Substitutions in a nanobody against a Rhizobium leguminosarum oxidoreductase

The target is a molybdopterin-dependent oxidoreductase from Rhizobium leguminosarum.

Target sequence, possibly a single domain: MEITDAQFKNLPHVDLEVKGQDGTIYKYSGVELGRILALASIPIKAQLRGKDIDKFIVALGADGFGAVFSLPEFDTGRFIVADELDGEPIGASDGPLQVISPDDARRSRWVKQLNRITVRKALP

Starting nanobody, numbered sequentially along the chain: QVQLQESGGGLVQPGGSLRLSCAASGSSVSNYTMGWYRQPPGKQREWVATIYTIGYLDYADSVKGRFAISRDNAKNTVYLQMNDLKPEDTAVYYCNALNLDTSSWGQGTQVTVSS

The two are predicted to dock like this:
């Protein structure tokens, strides 16, 4: 599925502060990834049932890089799709939309230039 | 094409209650993520509450515990119950219907909270 720029602007936005390795505080702003999933009628949180527990999403960037997020992770995960960094649009190398996964040990799932989200299941 | 009409706004004293209605036509509200937004005087429009097609309810921090969004599919109407109203809740309130293809807005209803 694709989230259009016009639809992205109509979902609630939040701010998320992330501390860099040098101690610098970066403020990302955007839409919680869980809200985008709910817009697409993908069950999360209290709506997630046993038949859907093996499901995950793939967040795909323009360069074909993808990262996996399981549906159960949205119970507590602080994932956002950011369109702003420190009050400015995200620069072209990372933006216009970037996945922020602040609690991961590494930034491997911080998908740059996000353009597509797909839903898959682990079991056939 | 869904069309939306808000009603139920008015003047109320602090601590009072109002229930806003968003009547839909042209399509069922059950097909949309339905939301309430508000625009305070001199400020940008801000999100208030959302009910998703899957039944998930979502609220802005400033209204949690005071406002409740609900949907009546038989009447094709979405409601916003507003309790313990404060002067900062003064705004034009808008209903929104959102799916992957379209975004539709009502024309708004004025809520004024004043002594």
């Amino acid at each position: 599925m694709e989230i259009t720029d016009a639809q992205f602007k109509n979902l609630p936005h939040v701010d998320l502060e992330v501390k860099g390795q040098d101690g610098t505080i970066y403020k990302y702003s955007g839409v919680e990834l869980g809200r985008i999933l709910a817009l697409a009628s993908i069950p999360i949180k209290a709506q997630l049932r046993g038949k859907d527990i093996d499901k995950f999403i793939v967040a795909l960037g323009a360069d074909g890089f993808g990262a996996v997020f399981s549906l159960p992770e949205f119970d507590t995960g602080r994932f956002i799709v950011a369109d702003e960094l420190d009050g400015e649009p995200i620069g072209a190398s990372d933006g216009p939309l970037q996945v922020i996964s602040p609690d991961d040990a590494r930034r491997s799932r911080w998908v740059k230039q996000l353009n597509r989200i797909t839903v898959r299941k682990a079991l056939p | 094409q869904v069309q939306l009409q808000e009603s139920g706004g008015g003047l109320v004293q602090p601590g009072g209650s109002l229930r806003l209605s968003c009547a839909a036509s042209g399509s069922s509200v059950s097909n949309y993520t339905m939301g309430w937004y508000r625009q305070p005087p001199g400020k940008q429009r801000e999100w208030v509450a959302t009910i998703y097609t899957i039944g998930y309810l979502d609220y802005a921090d400033s209204v949690k515990g005071r406002f409740a969004i609900s949907r009546d599919n038989a009447k094709n109407t979405v409601y916003l119950q507003m309790n313990d109203l404060k002067p900062e809740d003064t705004a034009v309130y808008y209903c929104n219907a959102l799916n992957l293809d379209t975004s539709s807005w009502g024309q708004g209803t004025q809520v004024t909270v004043s002594s």

All structures and binding outcomes here are predictions, and none was checked by experiment.

The first mutant carried I54Q in CDR2, where Ile54 rested against the target's Ala38, Ser41 and Gln47. The modelled interface deteriorated sharply, and the nanobody could no longer be placed reliably. Glutamine ends in a polar amide, which probably suited this spot less well than a hydrocarbon side chain. The starting sequence remained the working design.

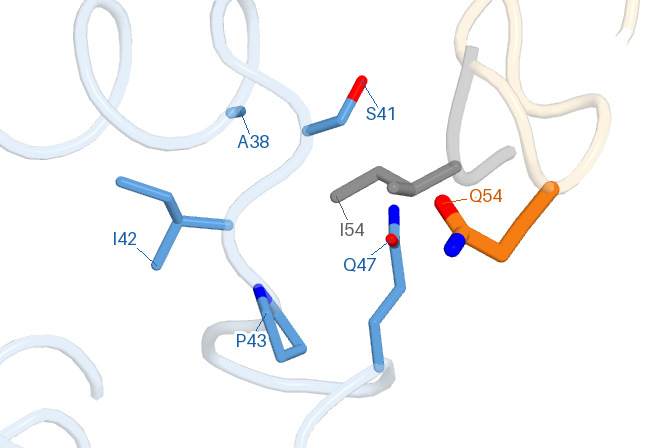
I54Q near target Ala38, Ser41 and Gln47, with the old side chain gray, the new one orange and target residues blue. Each close-up shows one of several predicted models, with close polar atoms joined by dashes; the text goes by what most predictions agree on, which may be fewer bonds.

D58I, also in CDR2, replaced an aspartate that formed a salt bridge with the target's Arg35. This was predicted to be severely damaging and was dropped. No dependable binding geometry emerged, presumably because isoleucine offers the arginine neither an opposite charge nor a hydrogen bond acceptor.

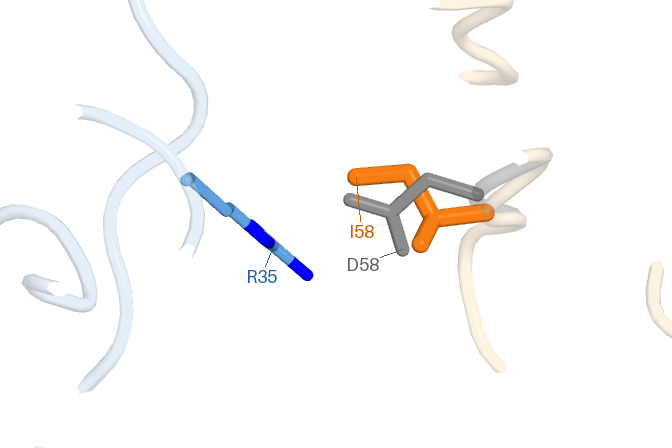
D58I beside target Arg35.

I54L exchanged the isoleucine lying against target Ala38, Ser41 and Gln47 for its isomer. The modelled interface improved, and this mutant became the working design. Leu54 kept the contact with Ser41 and traded the others for Pro43. Leucine branches one carbon farther from the backbone, which may have let it meet the nonpolar proline ring more comfortably.

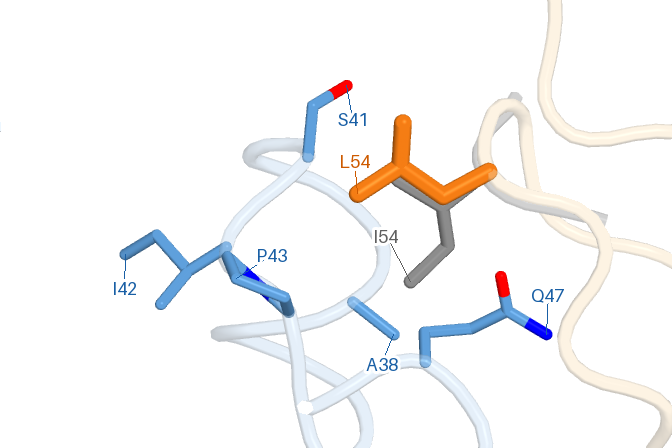
I54L with the target stretch from Ser41 to Pro43, plus Ala38 and Gln47.

D58G removed the side chain that paired with the target's Arg35. By the model, the mutant was far less likely to bind, so Asp58 stayed. The complex had no well-defined arrangement. Since both a bulky replacement and a minimal one had fared badly, the missing carboxylate was a likelier cause than crowding.

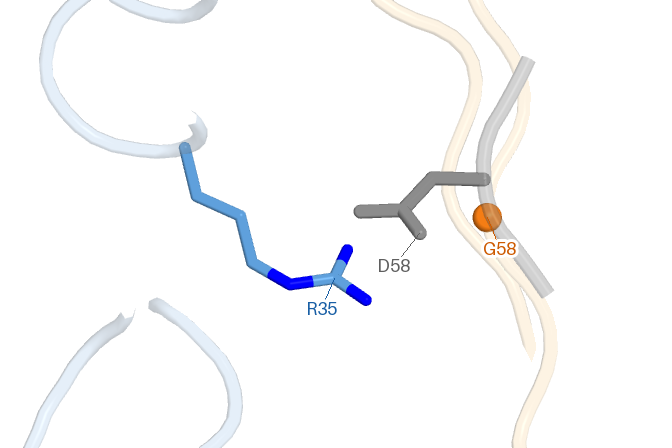
D58G next to target Arg35.

In CDR2, T53D changed a threonine that hydrogen bonded to the target's Ser41. The substitution was predicted to be tolerated, with no real gain, and was not carried forward. Asp53 also bonded to Ser41, suggesting that either small polar side chain could do this job.

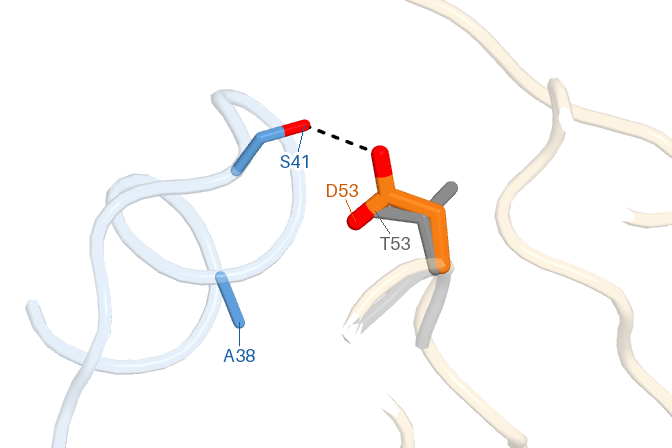
T53D near target Ala38 and Ser41.

L100N altered CDR3, where Leu100 leaned on the target's Leu39 and made a backbone hydrogen bond to its Gln7. The modelled interface became much worse, and leucine was retained. The model could not settle on a placement for this mutant. Asparagine could in principle make the same backbone bond, so the loss of nonpolar contact with Leu39 seems the better explanation.

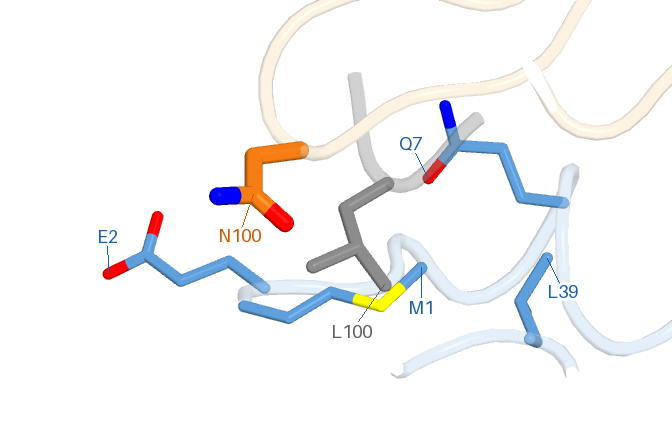
L100N among target Met1, Glu2, Gln7 and Leu39.

G55I added a branched side chain in CDR2, where Gly55 only grazed the target's Gln47. The prediction was of heavy damage, and the substitution was discarded. With no trustworthy complex to inspect, the cause was uncertain. Glycine permits backbone angles that isoleucine strongly disfavors, so the loop may have been distorted, or there may simply have been too little room.

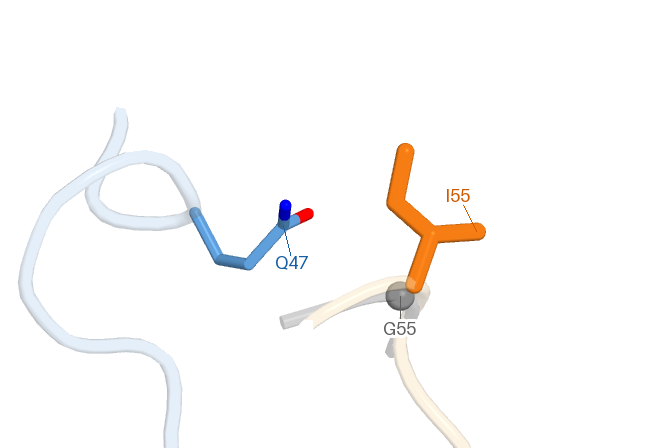
G55I beside target Gln47.

Y56R replaced a CDR2 tyrosine that, in the working design, both lay against and hydrogen bonded to the target's Lys45. The model made this mutant much less likely to bind, and it was set aside. Its position on the target was unresolved. A positive arginine close to a positive lysine would plausibly be repelled.

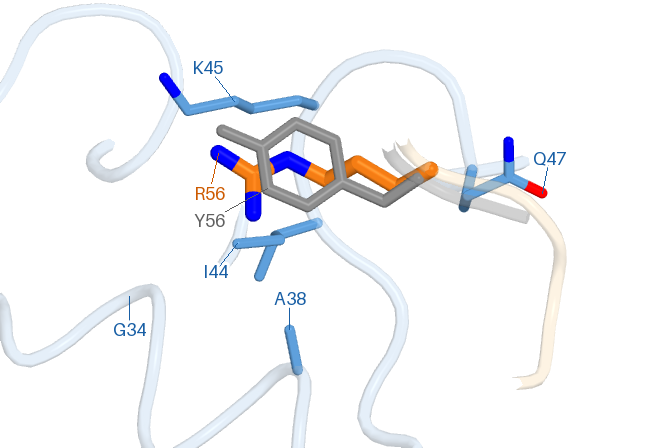
Y56R overlaid on the earlier design's pose, with target Ala38, Ile44, Lys45 and Gln47.

S103A took the hydroxyl off a CDR3 serine. Ser103 had hydrogen bonded to the target's Asn10 at the start, but in the working design it only brushed that residue. The substitution was predicted to be advantageous and joined I54L in the working design. Ala103 sat against Asn10. A hydroxyl without a good partner is costly to bury, so a plain methyl group may have been the better fit.

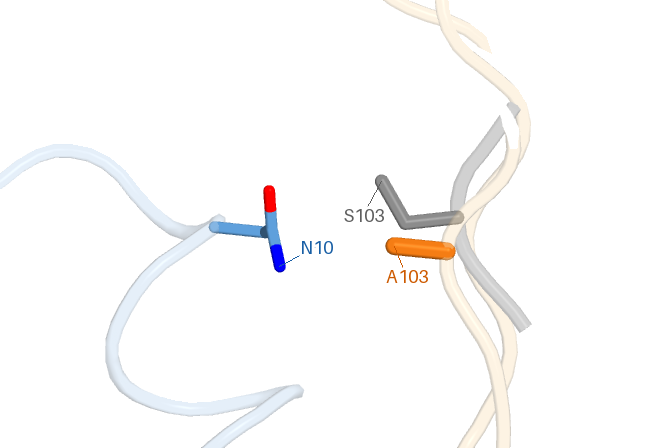
S103A next to target Asn10.

Y56L put a smaller, aliphatic side chain in place of the tyrosine, which at this stage rested on the target's Lys45 without a hydrogen bond. By the model, the mutant was more likely to bind, and it became the working design. Leu56 contacted the target's Ile44 instead, a natural hydrophobic pairing. The backbone bond from the nanobody's Leu100 to target Gln7, absent from the preceding model, also returned. The benefit may therefore have included a small adjustment across the interface.

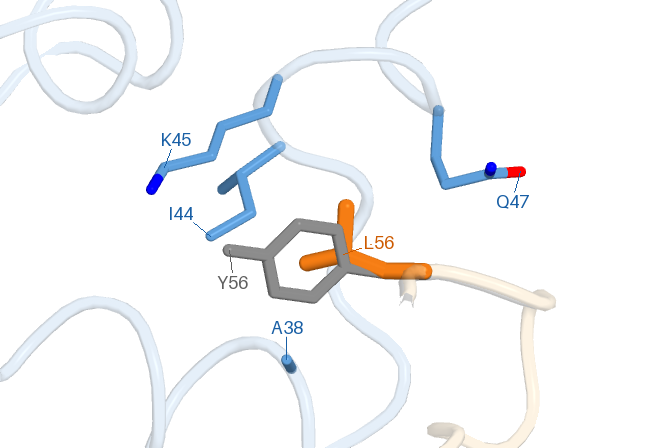
Y56L with target Ala38, Ile44, Lys45 and Gln47.

L54F enlarged the CDR2 leucine that sat on the target's Ser41 and Pro43. The modelled interface deteriorated greatly, so Leu54 was kept. Phe54 still touched both residues and reached Ile42 and Gln47 as well, so the contacts alone did not explain the result. Together with the glutamine and isoleucine versions, it suggested a site sensitive to shape as well as polarity, where a rigid ring fitted awkwardly.

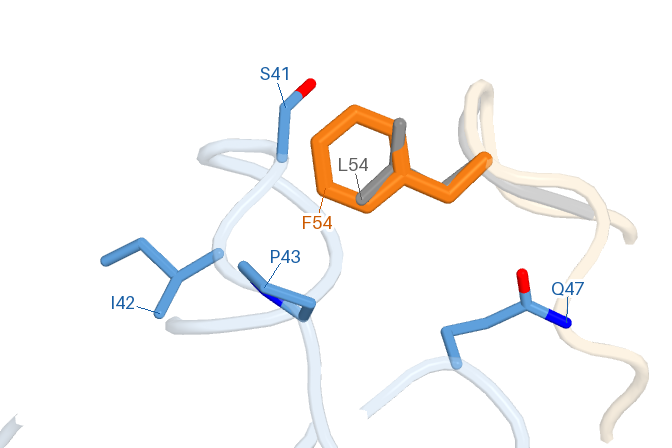
L54F against target Ser41, Ile42, Pro43 and Gln47.

D58I was then made in the current working design, where Asp58 still formed its salt bridge with the target's Arg35. It was predicted to be very damaging here too and was rejected. This time the model did place Ile58, against Arg35. Mere contact with the arginine apparently could not stand in for charge pairing, even with the gains made elsewhere.

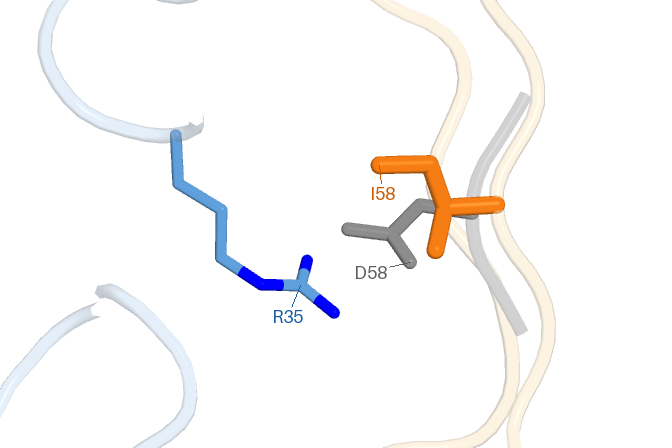
D58I in the updated nanobody, beside target Arg35.

L56F put an aromatic ring where Leu56 met the target's Ile44. Binding became far less likely by the model, and leucine stayed. Phe56 lost Ile44 and made only glancing contact with the target's Ala38, Lys45 and Gln47. Tyrosine had not engaged Ile44 either, so the aliphatic shape seemed to matter. Tyrosine may have been the more workable ring because its hydroxyl suited the polar surroundings of Lys45.

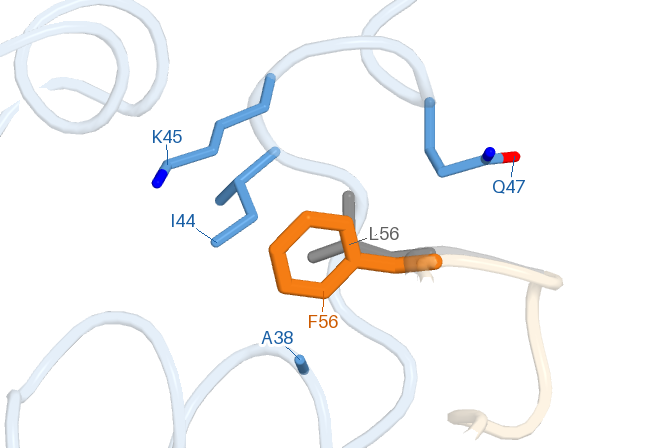
L56F among target Ala38, Ile44, Lys45 and Gln47.

In CDR1, T33F replaced a small threonine in contact with the target's Leu39. The modelled interface suffered badly, and the working design was unchanged. No credible docked arrangement was found. The nanobody's Leu98 and Leu100 already gathered around Leu39, so there was probably no space for a phenyl ring, however hydrophobic the partner.

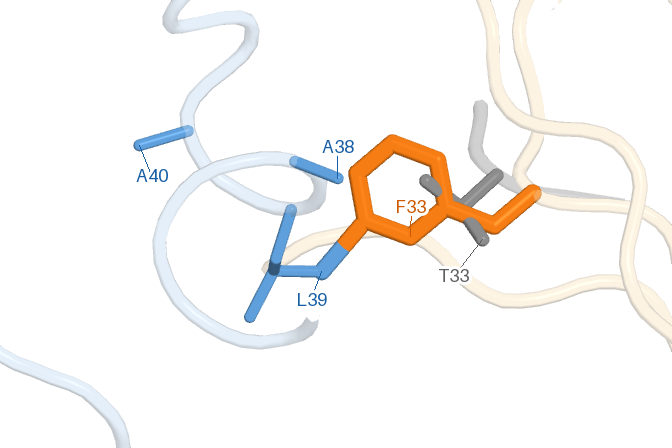
T33F near target Ala38, Leu39 and Ala40.

N99D introduced a negative charge in CDR3, at an asparagine that made only marginal contact with the target's Leu39. The modelled interface was essentially unchanged, and Asn99 was kept. Asp99 was just as peripheral, which likely explains why a charge on a side chain of similar shape mattered so little.

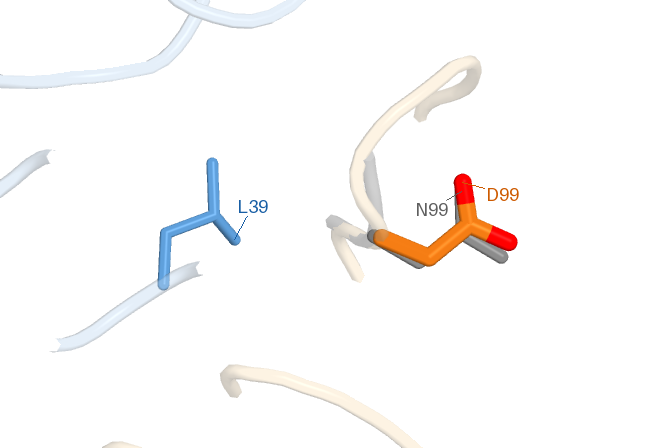
N99D beside target Leu39.

L98F changed the CDR3 leucine nestled against the target's Asn10, Leu11 and Leu39. The substitution was predicted to be strongly damaging and was not adopted. Phe98 kept Leu39 and touched Gln7, but lost Asn10 and Leu11. The hydrogen bond from framework Tyr37 to the backbone of target Asn10 also disappeared, as did the backbone bond from the nanobody's Leu100 to target Thr4 and its contact with target Ala40. The larger ring seems to have pushed its neighbors out of position.

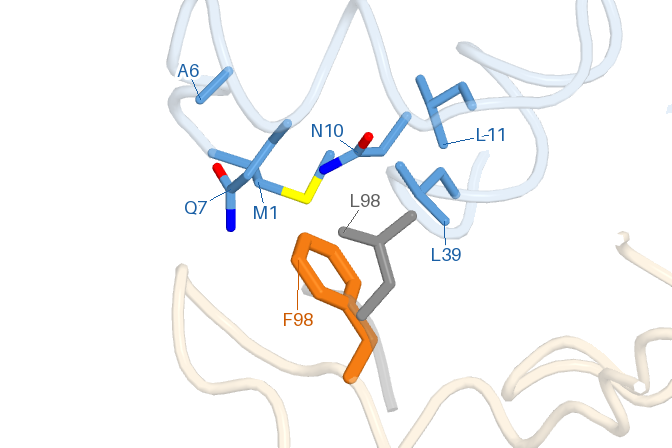
L98F surrounded by target Met1, Ala6, Gln7, Asn10, Leu11 and Leu39.

The best design overall combined I54L, Y56L and S103A. Its interface was modelled with confidence, and it was predicted to be far more likely to bind than the starting nanobody.

Final sequence: QVQLQESGGGLVQPGGSLRLSCAASGSSVSNYTMGWYRQPPGKQREWVATIYTLGLLDYADSVKGRFAISRDNAKNTVYLQMNDLKPEDTAVYYCNALNLDTASWGQGTQVTVSS

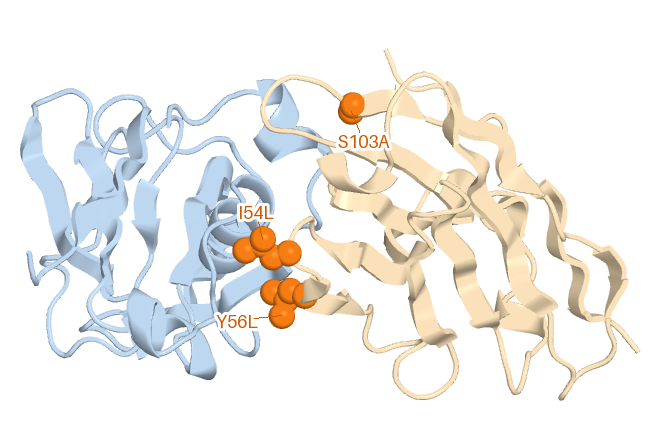
The final complex, with the target pale blue, the nanobody pale orange and the side chains that differ from the start as orange spheres.

For this target, the predictions favor closely fitting aliphatic side chains anchored by a salt bridge. The nanobody's Leu98 and Leu100, with a small residue such as Thr33, cover the target's Leu39. In CDR2, Leu54 suits target Ser41 and Pro43, Leu56 suits target Ile44, and Asp58 supplies the negative charge for target Arg35. Position 53 accepts threonine or aspartate to bond with target Ser41, position 55 is best left as glycine, and alanine is preferred to serine at 103, against target Asn10. The nanobody's Tyr37, Trp47 and Tyr52 also contact the target but were never varied.

The predictions argue against losing the charge at nanobody position 58, putting polar amides at 54 or 100, or placing arginine at 56 near the target's Lys45. They also discourage adding bulk to gain contact, since phenylalanine was strongly disfavored at 33, 54, 56 and 98.